The binder covers a mostly helical patch on phosphoribosyl-ATP pyrophosphohydrolase, where exposed aromatic rings lie among acidic and small polar side chains. It is an 84-residue minibinder that meets this surface with two helices. All structures and binding effects described here, however plausible, are computed predictions and have not been measured.

Target sequence: MSDLPKLVRNKIPEIIAESNRGCSYRIASREEMRLLLFNKLKEESEEFLEKPCVEEAADIYEVFLAILSHWDIDFSDVINHSYYKRDERGGFSNGVILESVD

Starting binder sequence: GLSSEEDAERLRPILAEYRETLEELKREKKRYVREAKDAGDEELAEAVRAYYDYVGSIYAYYVFRMDKAIRTGGAAAMLEELAQ

This is the structural model for those sequences.
């Protein structure tokens, strides 16, 4: 746990207590969650780039789910919209780099 | 055989049914997650979210597929696929 205070997974205080360590924590306000979730997404993205693997990808995914929940966006709506957009514009898998537009 | 317009008209009510089901799934998810949280059962809340997100993603895929088939003249193939 570097750079405290920070947003952590829900069970972290319980896990710390089970190891006979103390901690203090509070519950973020709804207003605070916006910046906290943004910063967490950046953190998990950086960790994935250092070690690309299923475990780190799952951490990004969990932060994404928390973001959807915070803004009351349904997962199925996101998936549906993603299909339409990919059909219309393609995805990111072909490595297209736009270098200039006149 | 049937024209592509007739096939599209046959597919439209199926698409509408899937859209309605997807809206029902979203409402059920919201209700049951809220009920689990109100009962203090966060594990159940997470399980409910996972279930509905999974099922909803399947419906979202088919809503897209049917809608595209109607718009692009692929309804006959889509109807044949659904019959299997």
């Amino acid at each position: 746990m570097s750079d405290l205070p920070k947003l952590v997974r829900n069970k972290i205080p319980e896990i710390i207590a089970e190891s006979n360590r103390g901690c203090s924590y509070r519950i973020a306000s709804r207003e605070e969650m916006r910046l906290l979730l943004f910063n967490k997404l950046k953190e998990e993205s950086e960790e994935f780039l250092e070690k690309p693997c299923v475990e780190e990808a799952a951490d990004i995914y969990e932060v994404f789910l928390a973001i959807l929940s915070h803004w009351d966006i349904d997962f199925s709506d996101v998936i549906n919209h993603s299909y339409y957009k990919r059909d219309e514009r393609g995805g990111f898998s072909n490595g297209v780099i736009l270098e200039s537009v006149d | 055989g049937l024209s592509s317009e007739e096939d599209a008209e046959r597919l439209r009510p199926i698409l509408a049914e899937y859209r309605e089901t997807l809206e029902e799934l979203k409402r059920e998810k919201k209700r049951y997650v809220r009920e689990a949280k109100d009962a203090g059962d966060e594990e159940l809340a997470e399980a409910v979210r996972a279930y509905y997100d999974y099922v909803g993603s399947i419906y979202a895929y088919y809503v897209f597929r049917m809608d595209k088939a109607i718009r692009t003249g692929g309804a006959a193939a889509m109807l044949e696929e659904l019959a299997q």

At the start, the binder's first helix forms salt bridges from Lys26, Lys29 and Lys30 to target Asp77, Asp74 and Asp72, respectively. Its second helix runs past target Phe75, Ile79, Asn80, Tyr83 and Tyr84, and binder Lys68 pairs with target Asp87. Each round mutates the parent sequence, meaning the best design so far, and is compared with it. Mutations always refer to the binder.

## Round 1: A60L

What is the expected binding outcome of A60L relative to the parent sequence?

Result: Likely impaired. Binder Ala60, on the second helix, rests against target Asn80, and with leucine there the complex cannot be modelled reliably. The helices may approach too closely at this point to admit a larger, branched side chain. Ala60 stays.

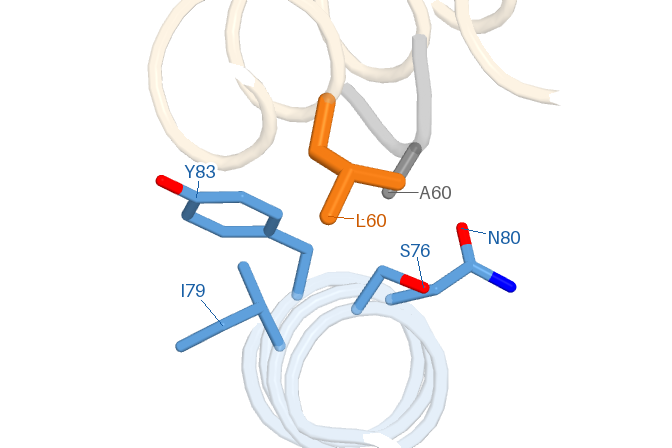
A60L is shown near target Ser76, Ile79, Asn80 and Tyr83, with the old side chain in gray, the new one in orange and target residues in blue. In every panel, a dashed line is a polar contact in that particular model; the description keeps to bonds found in a majority of the models.

## Round 2: E43M/F64M

What would you expect if E43M/F64M were applied to the binder?

Result: Expect weaker binding, probably. Both positions are on the second helix, where Glu43 has no consistent contact with the target and Phe64 lies against target Tyr83, Tyr84 and Asp87. The variant has no dependable placement. Trading a flat ring for flexible methionine could loosen the fit against the tyrosines, although the two mutations cannot be judged separately. Neither is kept.

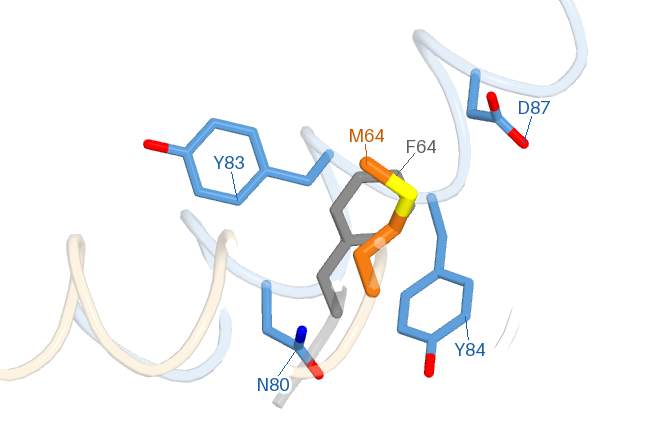
F64M is shown with target Asn80, Tyr83, Tyr84 and Asp87.

## Round 3: D53E/Y61M

Does D53E/Y61M improve, impair or maintain binding?

Result: It likely impairs it. On the second helix, binder Asp53 touches target Phe75 and sits near the like charge of target Asp74, while binder Tyr61 leans on target Tyr83. Glutamate lengthens the acidic side chain, and methionine removes an aromatic partner for the tyrosine. Either could be responsible, and the variant's position is too uncertain to tell. The parent sequence stands.

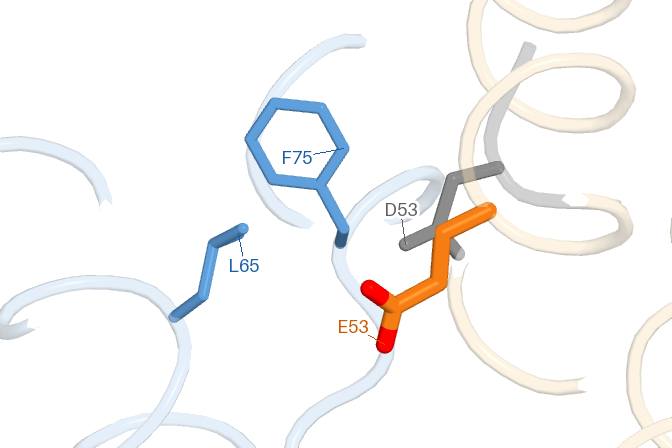
D53E is shown with target Leu65 and Phe75.

## Round 4: F64L

How is binding affected by F64L?

Result: Negatively, according to the prediction. Binder Phe64 spans target Tyr83, Tyr84 and Asp87, whereas the leucine variant finds no convincing arrangement on the target. Because this mutation comes alone, it suggests that hydrophobicity is not enough here and that a broad ring suits the tyrosines better. That would also fit the methionine in round 2. Leucine is discarded.

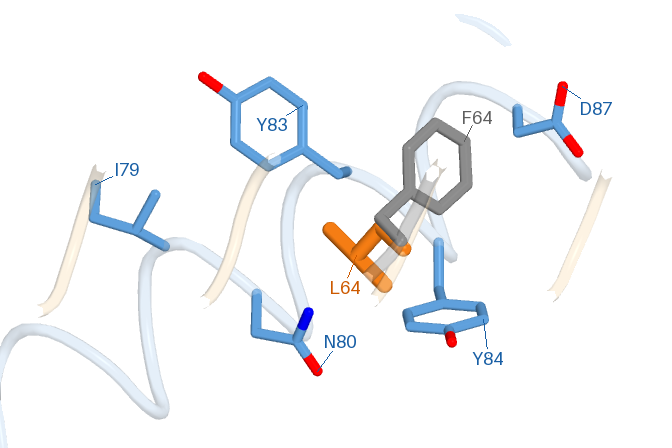
F64L is shown with target Ile79, Asn80, Tyr83, Tyr84 and Asp87, with the variant laid onto the earlier design's pose.

## Round 5: D67E

How is D67E expected to compare with the parent sequence?

Result: Binding is likely impaired. Binder Asp67, on the second helix, touches target Tyr84 and forms a hydrogen bond with it. Glutamate keeps the charge, yet the modelled complex becomes unreliable. Hydrogen bonds depend on distance and angle, so one extra methylene may carry the carboxylate out of position. Asp67 is retained.

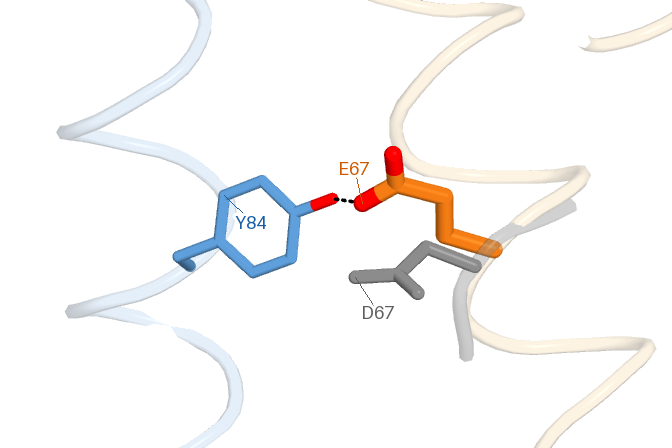
D67E is shown with target Tyr84.

## Round 6: K26P/D53A

What would you expect from a binder carrying K26P/D53A?

Result: Expect weaker binding. Binder Lys26 lies against target Asp74 and Asp77 and forms a salt bridge with the latter. Proline cannot supply that charge and tends to disrupt a helix. Alanine at binder position 53 removes a negative charge near target Asp74, but also shortens the side chain touching target Phe75. No trustworthy complex emerges, and the loss cannot be assigned to one mutation. Both are dropped.

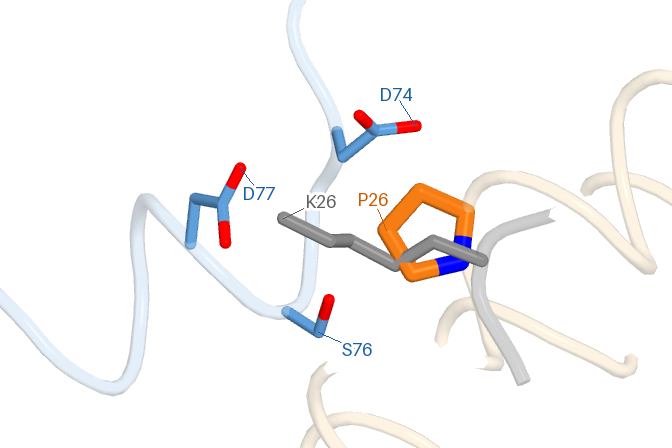
K26P is shown with target Asp74, Ser76 and Asp77.

## Round 7: L22F/K26R

Would you estimate that L22F/K26R improves, impairs or maintains binding?

Result: It likely maintains it. On the first helix, binder Leu22 only grazes target Ser76, while phenylalanine settles against both Ser76 and Asn80. Binder Arg26 reproduces the lysine's contacts, including the salt bridge to target Asp77, and binder Ala60 gains contact with target Ile79. The added contact brings no clear predicted benefit, though opposing effects of the two mutations could be hidden. The parent sequence is unchanged.

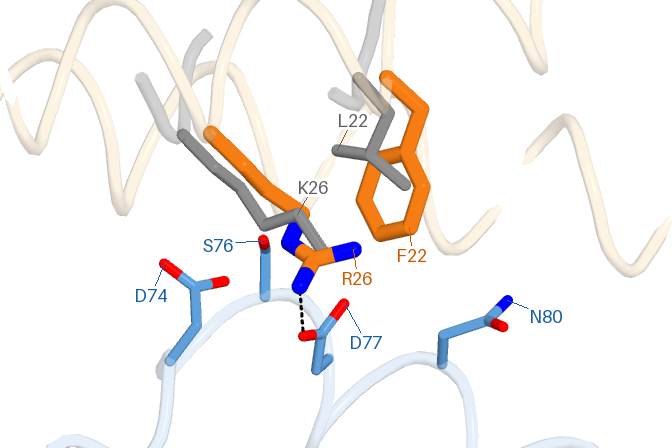
K26R and L22F are shown with target Asp74, Ser76, Asp77 and Asn80.

## Round 8: L44E/V63I

How does L44E/V63I affect binding?

Result: Positively, in the model. Both mutations are on the second helix. Position 44 makes no lasting target contact as either leucine or glutamate, and Ile63 only brushes target Asn80 and Tyr84, as valine does. Elsewhere, binder Leu22 now sits more firmly against target Ser76. A subtle change in how the helices are seated is possible, but the contacts at the mutated positions do not explain the gain. Both mutations enter the parent sequence.

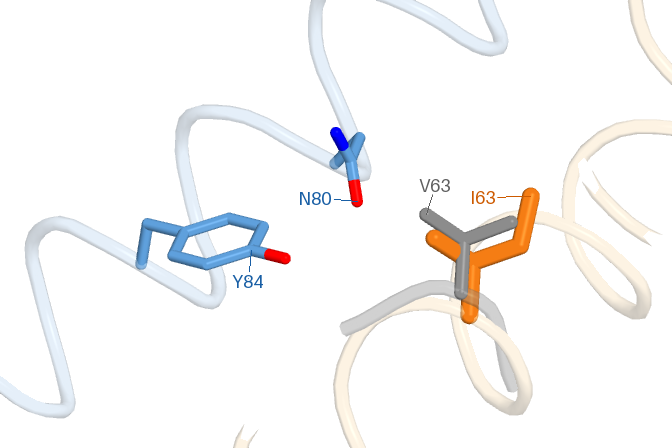
V63I is shown with target Asn80 and Tyr84.

## Round 9: E17R/F64W

What binding outcome is expected for E17R/F64W?

Result: Likely improved over the parent sequence. Position 17, on the first helix, has no stable target contact before or after. Binder Trp64 keeps the phenylalanine's contacts with target Tyr83 and Tyr84, although it no longer lies against Asp87 in this model. Its wider ring plausibly covers the tyrosines better, consistent with the poorer showing of methionine and leucine. Arg17 also makes the binder more positive opposite an acidic patch, so neither mutation can take sole credit. Both are carried forward.

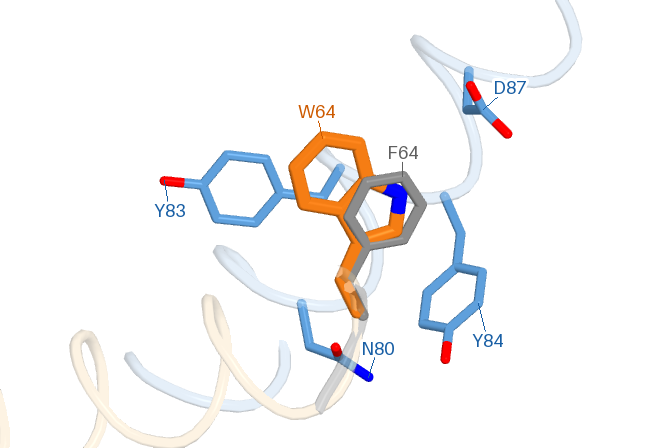
F64W is shown with target Asn80, Tyr83, Tyr84 and Asp87.

## Round 10: L22H/R49K

What would you expect if L22H/R49K were introduced?

Result: Expect stronger binding, probably. Binder His22 keeps the leucine's contact with target Ser76 and adds a hydrogen bond to it. On the second helix, Lys49 just skims target Ser69, as arginine does, and Ala60 picks up contact with target Ile79. A polar ring is a reasonable partner for serine, making His22 the more evident explanation, but it is not tested alone. The parent sequence takes both mutations.

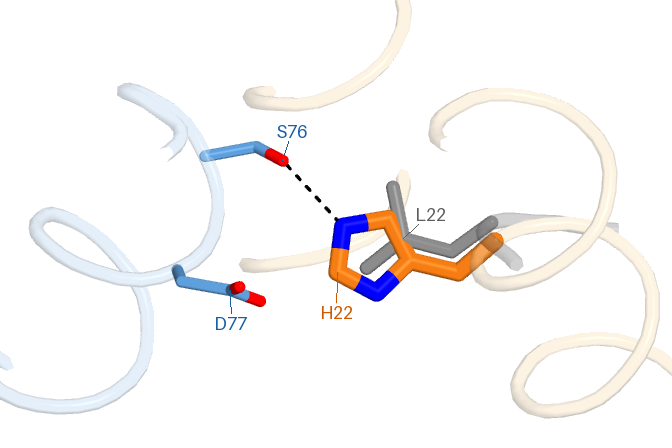
L22H is shown with target Ser76 and Asp77.

## Round 11: D53S

Is D53S likely to improve, impair or maintain binding?

Result: It likely impairs it severely. Binder Asp53 touches target Phe75 close to target Asp74, so a neutral serine might seem to relieve repulsion. Instead, the binder can no longer be placed with any certainty. The aspartate may provide a fit or local structural support that outweighs the nearby like charge, though the contacts do not establish this. Asp53 stays.

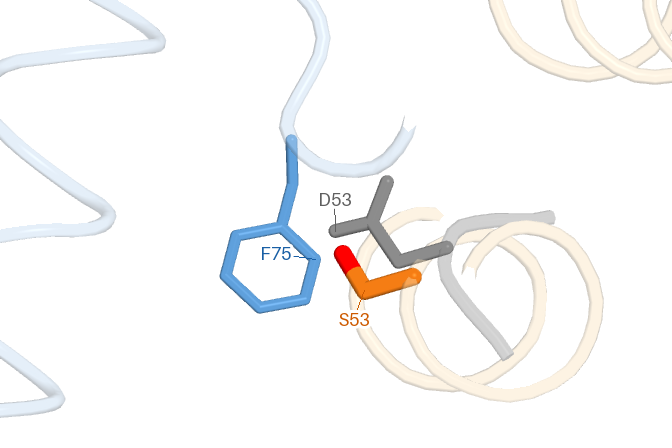
D53S is shown with target Phe75.

## Round 12: Y61R

What does Y61R do to binding?

Result: The predicted effect is negative. Binder Arg61 still lies against target Tyr83, as the tyrosine does, but a hydrogen bond that the parent sequence makes between binder Trp64 and target Asp87 disappears. An aromatic ring at position 61 may seat this stretch of helix better than a flexible chain, which would also fit the methionine in round 3. Tyr61 is kept.

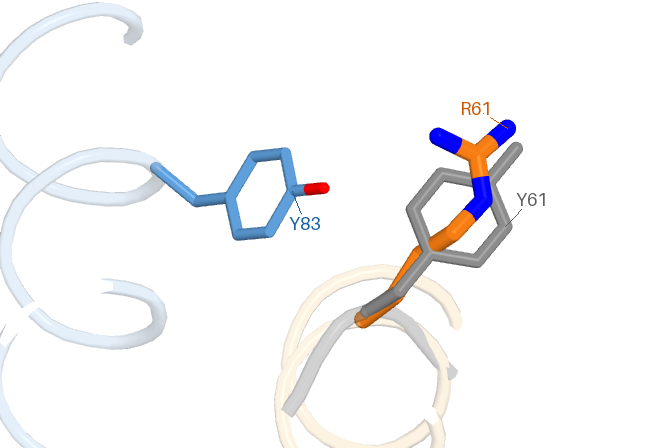
Y61R is shown with target Tyr83.

## Round 13: K26R/I63V

How should K26R/I63V be expected to fare against the parent sequence?

Result: Binding is likely much impaired. In the parent sequence, binder Lys26 pairs with target Asp77 and touches Asp74, while binder Ile63 lightly meets target Asn80 and Tyr84. The variant yields no credible complex. Arg26 preserves the salt bridge in round 7, and Val63 belongs to the starting binder, so the contacts offer little explanation for so large a loss. The effect of these conservative mutations may depend on the surrounding sequence. Neither is adopted.

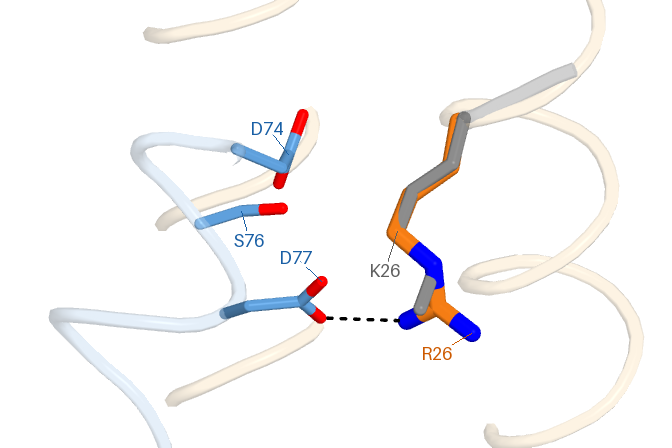
K26R is shown with target Asp74, Ser76 and Asp77.

## Round 14: H22W

What would you expect if H22W were applied?

Result: Expect stronger binding. Like histidine, binder Trp22 touches target Ser76 and forms a hydrogen bond with it, but it also reaches target Asp77 and Asn80. The gain comes despite binder Ala60 losing contact with target Ile79. Tryptophan appears to combine the reach of phenylalanine in round 7 with the hydrogen bonding of histidine in round 10. As the only mutation, it earns the credit and joins the parent sequence.

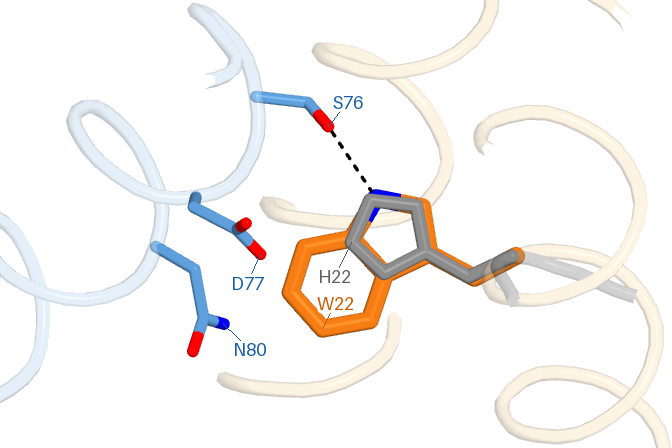
H22W is shown with target Ser76, Asp77 and Asn80.

## Round 15: D53A

Does D53A improve, impair or maintain binding?

Result: It likely impairs it greatly. Binder Ala53 still touches target Phe75, and the like-charge pairing with target Asp74 is gone, so the contacts do not account for the decline. Together with serine in round 11, this suggests that aspartate does something that smaller neutral residues cannot. Glutamate also fares worse in round 3, though alongside another mutation. Asp53 remains.

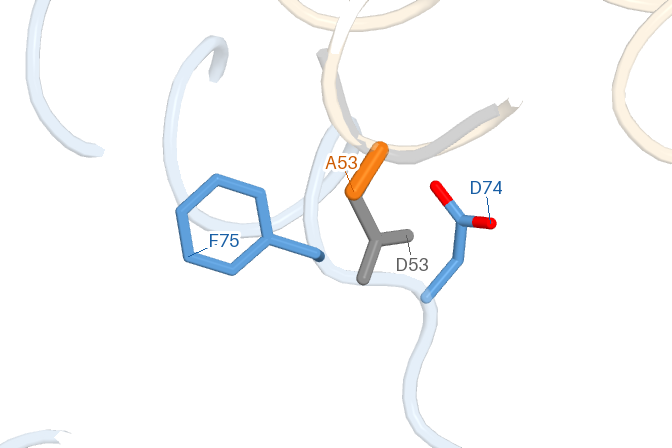
D53A is shown with target Asp74 and Phe75.

## Round 16: A60H/D67V

How is binding affected by A60H/D67V?

Result: Very negatively, by prediction. Binder Ala60 sits against target Asn80, with a backbone hydrogen bond between them, and binder Asp67 hydrogen-bonds to target Tyr84. Histidine may crowd the first site, as leucine seems to in round 1, while valine's side chain cannot form the hydrogen bond at the second. The variant has no reliable placement, leaving each mutation's share unknown. Both are rejected.

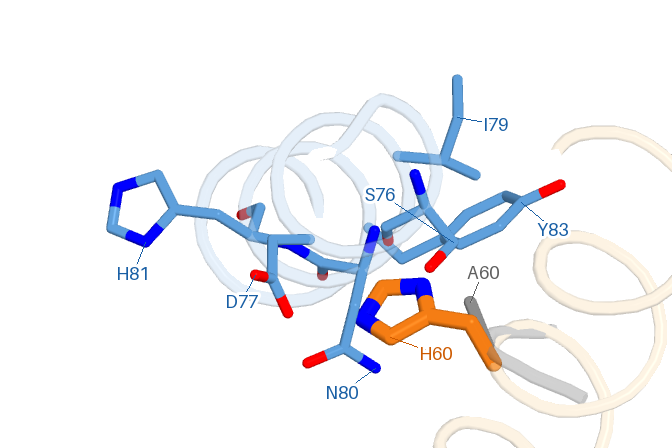
A60H is shown with target Ser76, Asp77, Ile79, Asn80, His81 and Tyr83, with the variant laid onto the earlier design's pose.

## What the target wants from a binder

The best design overall comes from round 14 and differs from the start by E17R/L22W/L44E/R49K/V63I/F64W. It is predicted to bind far better than the starting binder, and its interface is modelled with confidence.

Final binder sequence: GLSSEEDAERLRPILARYRETWEELKREKKRYVREAKDAGDEEEAEAVKAYYDYVGSIYAYYIWRMDKAIRTGGAAAMLEELAQ

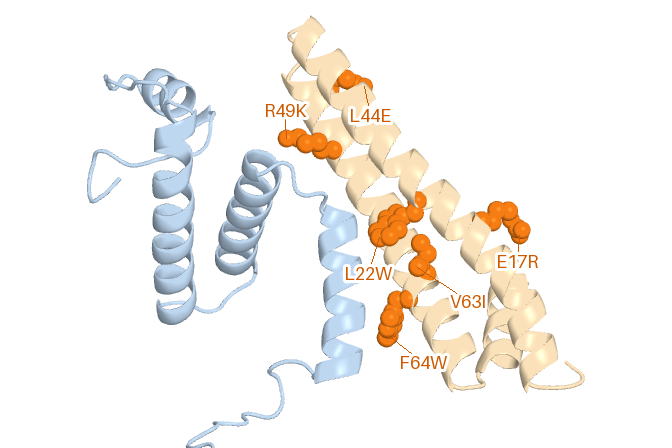
The whole final complex is shown with the target in pale blue, the binder in pale orange and the side chains that differ from the start as orange spheres.

The predictions favor aromatic side chains at three binder positions. Trp22 covers target Ser76, Asp77 and Asn80 while hydrogen-bonding to the serine. Tyr61 meets target Tyr83, and Trp64 lies across target Tyr83, Tyr84 and, in the final model, Asp87. Between these sites, small Ala60 appears to allow a close approach to target Asn80.

Binder Lys26, Lys29, Lys30 and Lys68 pair with target Asp77, Asp74, Asp72 and Asp87, respectively, which points to positive charge at these positions, although only Lys26 is varied. The predictions also favor keeping Asp67 for its hydrogen bond to target Tyr84, and Asp53 beside target Phe75 despite the neighboring negative charge. Arg17, Glu44, Lys49 and Ile63 arrive in beneficial pairs but have little or no target contact, so their individual value is unknown.

On this computed evidence, avoid bulk at binder position 60, non-aromatic replacements at 61 and 64, a longer or nonpolar side chain at 67, and small neutral residues at 53. Proline at 26 is also a poor prospect, and even arginine there cannot be assumed safe.